# Mutating a minibinder against Cmr5, step by step

The target was the CRISPR type III-B/RAMP module-associated protein Cmr5 from Clostridiaceae.

Target sequence: MPNNAQIIEKVNELIELCNKNGYWQRRNKVGSSNIRGVASAIQNAECFKEVELYIKYKEAKRNGWDERIGTVTFANKILNHLNYLTNNIQEEKEKLQIASKYFGYLYWAVYTYNKD

Starting minibinder: MIKLSEKEIKTLESAYGKTPEEYLNEVRDAIRSAGGDNEKAAKEVKKLAKEYGVKPPDLASIFLKVLAEISSQ

The two are predicted to dock like this:
């Protein structure tokens, strides 16, 4: 199981890619409340595949999830990170915990973009 | 040791003329004093960023780098 620092480092890869590509200045960027909503959905999921499908669903609905940050979409970069972090994990509960932590850290990072 | 990007370094230096390490130490203090309450830490870091003139794009990255540093210790 990856430690918390490893999960945070992957979240920061996403943040830095977004920074490089001007993502946070876009009108339709994903906001902190949308991130919290996904974190809540993960808590109700029974397996990791449900989390993957929900993120793909969010991408299909657009609303910033489909916005490209370089060669990947915001949603696809997250999916790549989650698959990397869960690669050698067998238990679904552990995979779901990793996804929950990823989105928790992402929420706090995106929260810093909120207005004072 | 936290590795700041060239953009992050320029932002910190151009805003206040203070060293990047001084800002990092204040972020470390904010996270540690929050006692594991990362939402409280994020609020304090937003306040620090306003005082230093750190713009939102760099704020989140620096916060996460310091958080990862502390979480690995």
């Amino acid at each position: 199981m990856p430690n918390n620092a490893q999960i945070i480092e992957k979240v920061n890869e996403l943040i830095e890619l977004c920074n490089k590509n001007g993502y946070w200045q876009r009108r339709n960027k994903v906001g902190s409340s949308n991130i919290r909503g996904v974190a809540s959905a993960i808590q109700n999921a029974e397996c990791f595949k449900e989390v993957e499908l929900y993120i793909k669903y969010k991408e299909a609905k657009r609303n910033g999830w489909d916005e490209r940050i370089g060669t990947v979409t915001f949603a696809n970069k997250i999916l790549n990170h989650l698959n990397y972090l869960t690669n050698n994990i067998q238990e679904e509960k552990e995979k779901l915990q990793i996804a929950s932590k990823y989105f928790g850290y992402l929420y706090w990072a995106v929260y810093t973009y909120n207005k004072d | 040791m936290i590795k700041l990007s060239e953009k992050e370094i320029k932002t910190l230096e151009s805003a206040y003329g203070k060293t990047p390490e001084e800002y990092l130490n204040e972020v470390r203090d904010a996270i540690r004093s929050a006692g594991g309450d990362n939402e409280k830490a994020a609020k304090e870091v937003k306040k620090l960023a306003k005082e230093y003139g750190v713009k939102p794009p760099d704020l989140a990255s620096i916060f996460l780098k310091v958080l990862a540093e502390i979480s690995s210790q």

Nothing was tested at the bench, so all structures and changes in binding described here are a model's predictions.

## Step 1: F63I

F63I, in the binder's fourth helix, weakened predicted binding relative to the starting design, which remained the baseline. Phe63 had only grazed the target's Trp108 and Thr112, yet the isoleucine variant could not be placed reliably on the target. Such light contacts did not explain the loss, although the ring may have helped support the binder's own fold.

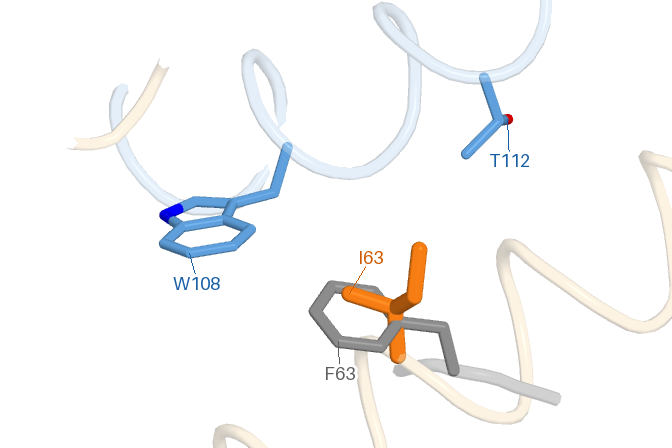
F63I beside target Trp108 and Thr112, with the old side chain in gray, the new one in orange and target residues in blue. Throughout, dashed lines are the polar contacts of just the one model drawn; the text goes by what most predictions agree on, which may be fewer bonds.

## Step 2: K46E

Predicted binding was also weaker with K46E, in helix 3. The binder's Lys46 had rested against target Tyr111 and Thr112 and hydrogen-bonded to the backbone of Asn114. No dependable complex emerged with glutamate. The shorter, negative side chain probably lost that bond and may have been repelled by the target's nearby Asp116.

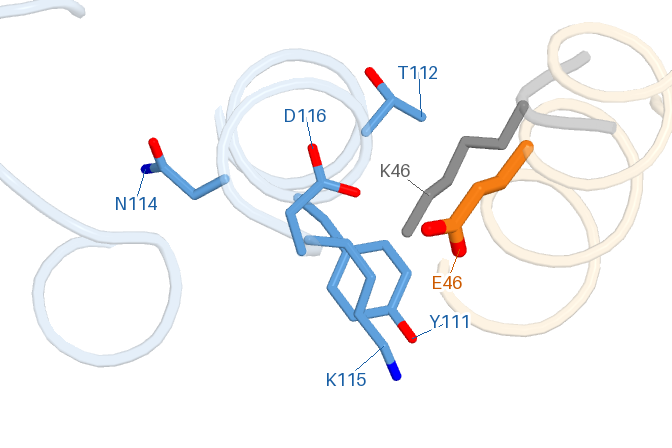
K46E with target Tyr111, Thr112, Asn114, Lys115 and Asp116.

## Step 3: L67V

L67V, in helix 4, gave weaker predicted binding than the baseline. Leucine had made hydrophobic contact with the target's Ile8 and Tyr105, whereas valine left the binding mode uncertain. Valine is shorter and less comfortable in a helix, and either property could have been responsible.

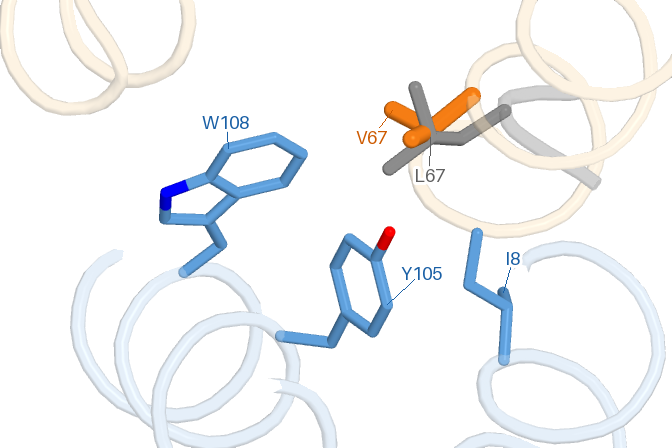
L67V near target Ile8, Tyr105 and Trp108.

## Step 4: A60S

With A60S, also in helix 4, predicted binding was essentially unchanged. The binder's Ala60 had sat against target Ala109 and Tyr113. Serine kept the Tyr113 contact and formed hydrogen bonds to target Thr112 and the backbone of Ala109. A hydroxyl gives up bonds to water when it enters an interface, so the new bonds may only have repaid that cost. The mutation was not kept.

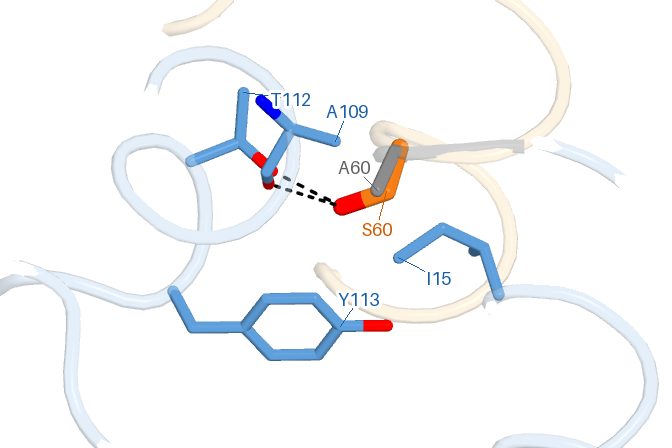
A60S among target Ile15, Ala109, Thr112 and Tyr113.

## Step 5: A60M

A60M made predicted binding much stronger and became the new baseline. Where alanine had reached only the target's Ala109 and Tyr113, methionine kept both and extended to Ile15, Trp24 and Val110. Its long, flexible, nonpolar side chain apparently filled a hydrophobic pocket that alanine and serine were too short to occupy.

Contacts appeared elsewhere too: binder Ala42 met target Trp108, binder Pro57 met target Tyr113, and binder Phe63 settled against target Thr112. That suggested a snugger fit across both helices 3 and 4.

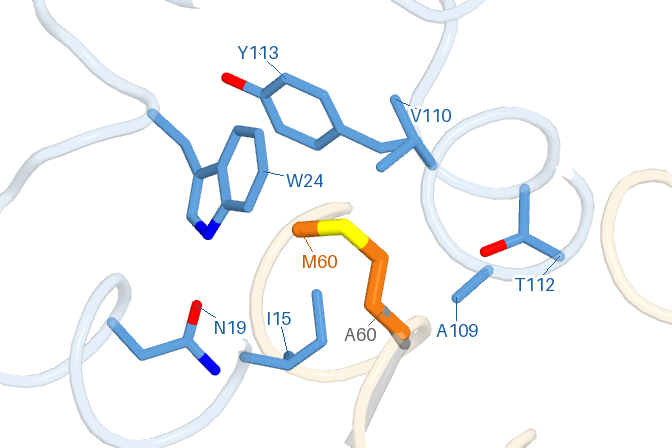
A60M with target residues including Ile15, Trp24, Ala109, Val110 and Tyr113.

## Step 6: S71N

S71N, near the end of helix 4, left predicted binding about level with the Met60 baseline and was set aside. Serine had only brushed the target's Asn4, Ala5 and Ile8. Asparagine lay more fully against them, and binder Glu39 gained contact with target Trp108. Extra contact from a polar side chain at the edge of the interface seemed to be worth little.

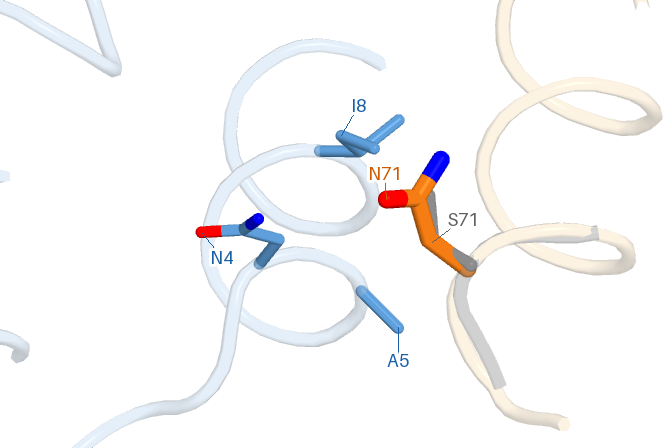
S71N beside target Asn4, Ala5 and Ile8.

## Step 7: P56W

Predicted binding became far weaker with P56W. In the baseline, Pro56 sat at the start of helix 4, in faint contact with target Tyr113, and the model found no convincing arrangement for the tryptophan variant. The bulky indole may not have fitted, or the rigid proline may have been needed to shape the start of the helix.

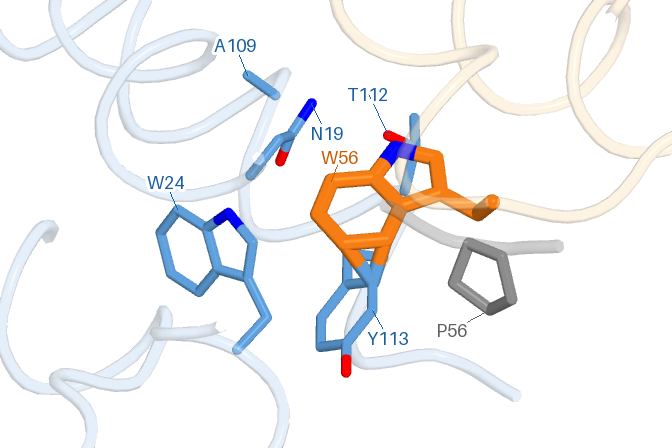
P56W with target Asn19, Trp24, Ala109, Thr112 and Tyr113.

## Step 8: F63L

F63L sharply weakened predicted binding. With Met60 in place, the binder's Phe63 had been nestled against target Trp108, Ala109 and Thr112, but with leucine the complex was poorly defined. Leucine is hydrophobic too, so the site probably depended on the size and flat shape of the ring.

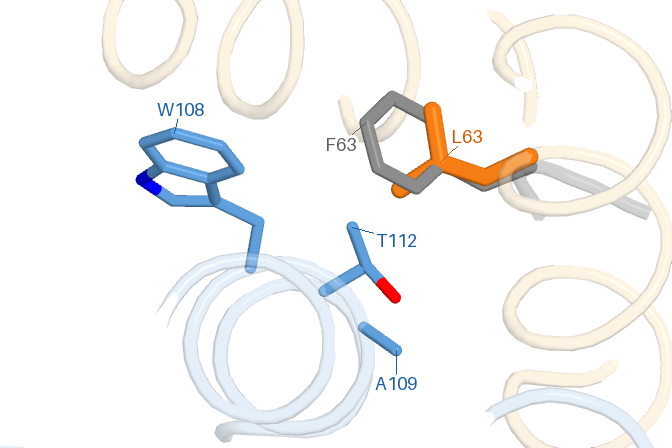
F63L facing target Trp108, Ala109 and Thr112.

## Step 9: F63M

F63M likewise produced much weaker predicted binding. The phenyl ring's contacts with target Trp108, Ala109 and Thr112 gave way to an unreliable placement of the binder. Methionine had suited position 60, but here its flexibility was apparently no substitute for a broad, rigid aromatic surface.

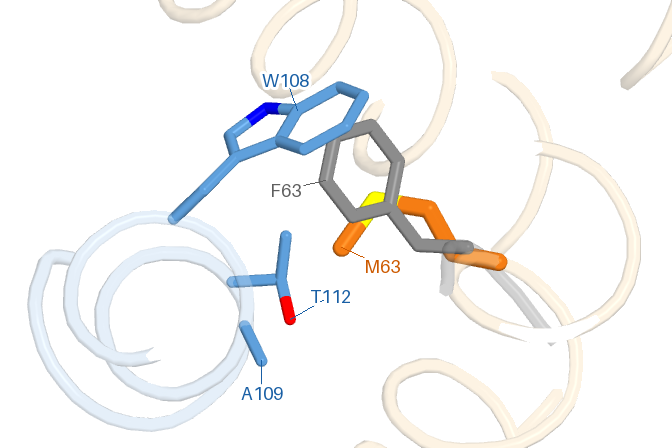
F63M next to target Trp108, Ala109 and Thr112.

## Step 10: L64F

With L64F, in the middle of helix 4, predicted binding was far weaker than the baseline. Leu64 had been tucked among the target's Ile8, Val11, Asn12, Ile15 and Ala109, bridging two helices. The phenylalanine variant had no trustworthy bound structure. Most likely leucine already filled this space, and the larger ring crowded it.

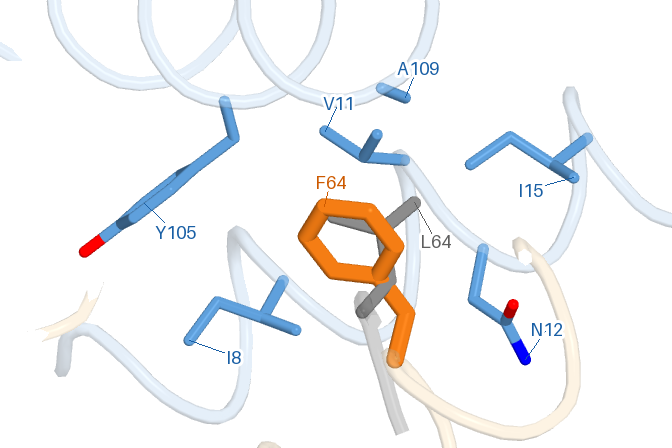
L64F amid target Ile8, Val11, Asn12, Ile15, Tyr105 and Ala109.

## Step 11: E39Q

E39Q, in helix 3, strengthened predicted binding and joined A60M in the baseline. Glutamate had only skimmed the target's Tyr107 and Trp108, while glutamine lay against Trp108 and hydrogen-bonded to it. The two side chains are nearly the same size, but a neutral amide is easier to draw out of water than a carboxylate. That plausibly let it settle beside the indole.

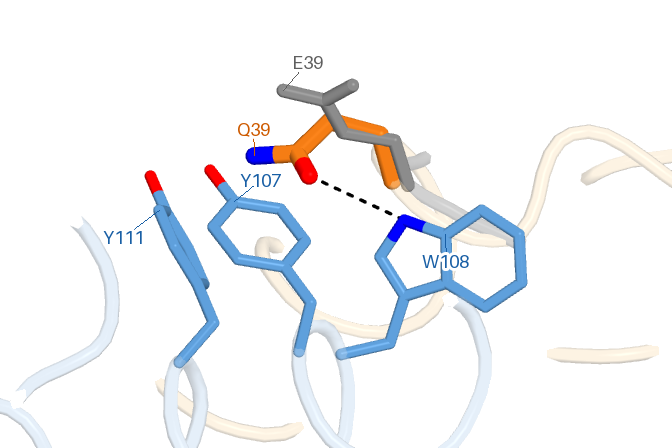
E39Q alongside target Tyr107, Trp108 and Tyr111.

## Step 12: S71N

On the baseline carrying Gln39 and Met60, S71N again made no appreciable difference to predicted binding and was left out. Serine's marginal contact with target Ala5 and Ile8 became closer contact with Asn4, Ala5 and Ile8. Getting the same result in both backgrounds suggested that these added contacts contributed little.

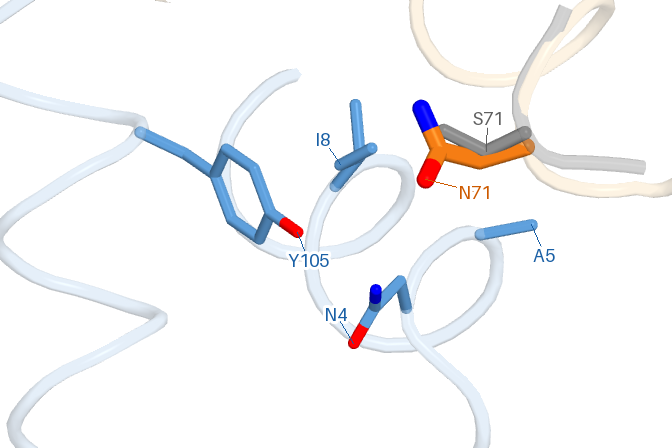
S71N with target Asn4, Ala5, Ile8 and Tyr105.

## Step 13: D58E

Predicted binding held roughly steady with D58E, early in helix 4. Aspartate and glutamate each made only glancing contact with target Asn19. The mutation preserved the charge and the extra length found no new partner, which probably explained the lack of effect. The baseline kept Asp58.

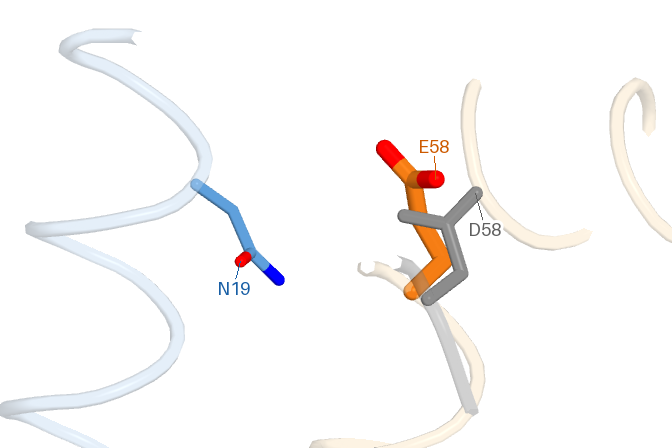
D58E near target Asn19.

## Step 14: A42L

A42L, in helix 3, led to much weaker predicted binding. The alanine's methyl group had sat directly against target Trp108, and the leucine variant could not be positioned with any certainty. Unlike the binder's original Ala60, this alanine seemed to have little spare room around it, so leucine may have pushed the surfaces apart.

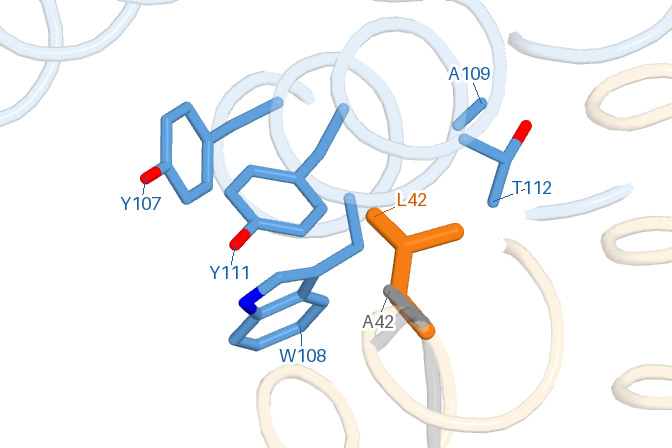
A42L laid onto the earlier design's pose, with target Tyr107, Trp108, Ala109, Tyr111 and Thr112.

## Step 15: F63K

F63K left predicted binding far weaker. Phenylalanine had covered target Trp108, Ala109 and Thr112, whereas lysine yielded no credible complex. The mutation removed the ring, as every other substitution here had, and presumably added the cost of putting a charge in a largely nonpolar site.

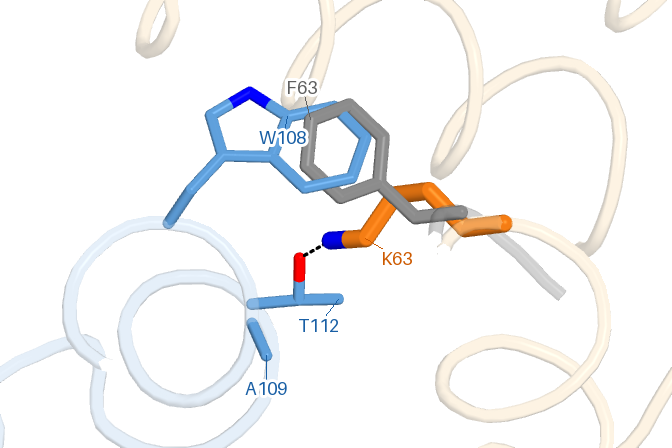
F63K opposite target Trp108, Ala109 and Thr112.

## Step 16: M60I

M60I greatly weakened predicted binding, so methionine stayed. Met60 had contacted target Ile15, Trp24, Ala109, Val110 and Tyr113, but with isoleucine the binder's placement was unresolved. Isoleucine has a similar volume, yet it is shorter and branches next to the backbone. It probably put bulk at the mouth of the pocket without reaching the interior.

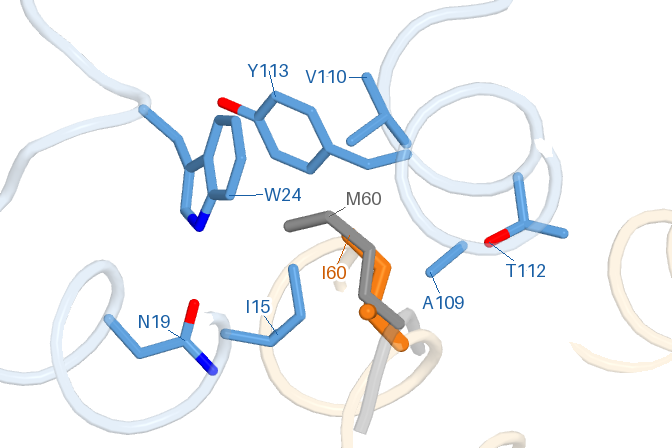
M60I with target residues including Ile15, Trp24, Ala109, Val110 and Tyr113.

## The design with E39Q and A60M

The best design carried E39Q and A60M. Its predicted binding was much stronger than that of the starting minibinder, and its interface was modelled with confidence.

Final sequence: MIKLSEKEIKTLESAYGKTPEEYLNEVRDAIRSAGGDNQKAAKEVKKLAKEYGVKPPDLMSIFLKVLAEISSQ

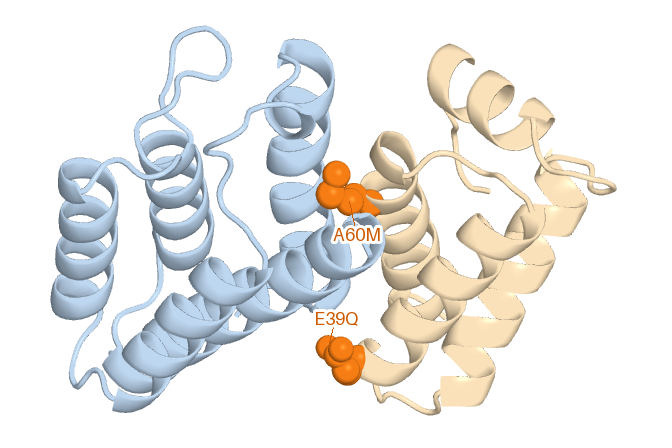
The whole final complex, with the target in pale blue, the binder in pale orange and the E39Q and A60M side chains as orange spheres.

## What the predictions favored against Cmr5

The predictions favored a closely fitted hydrophobic face on binder helix 4. Position 60 did best with long, unbranched methionine reaching toward target Ile15, Trp24 and Val110. Position 63 preferred aromatic phenylalanine against target Trp108, Ala109 and Thr112. Leucine suited both 64 and 67, beside target Ile8.

On helix 3, the favored binder residues were neutral Gln39 and small Ala42 against target Trp108, along with positive Lys46, which in the final model bonded to the target's Asn114 backbone and formed a salt bridge with Asp116. Binder Ser61 also hydrogen-bonded to target Asn12 and Glu16, and binder Lys65 paired with that same glutamate, although neither binder position was varied.

The predictions argued against adding bulk at binder positions 42, 56 and 64, replacing the ring at 63, reversing the charge at 46, and using β-branched side chains at 60 or 67. Modest polar swaps at 58 and 71 made little difference. Overall, they favored matching each side chain's shape to its site, since hydrophobic residues were not interchangeable on this surface.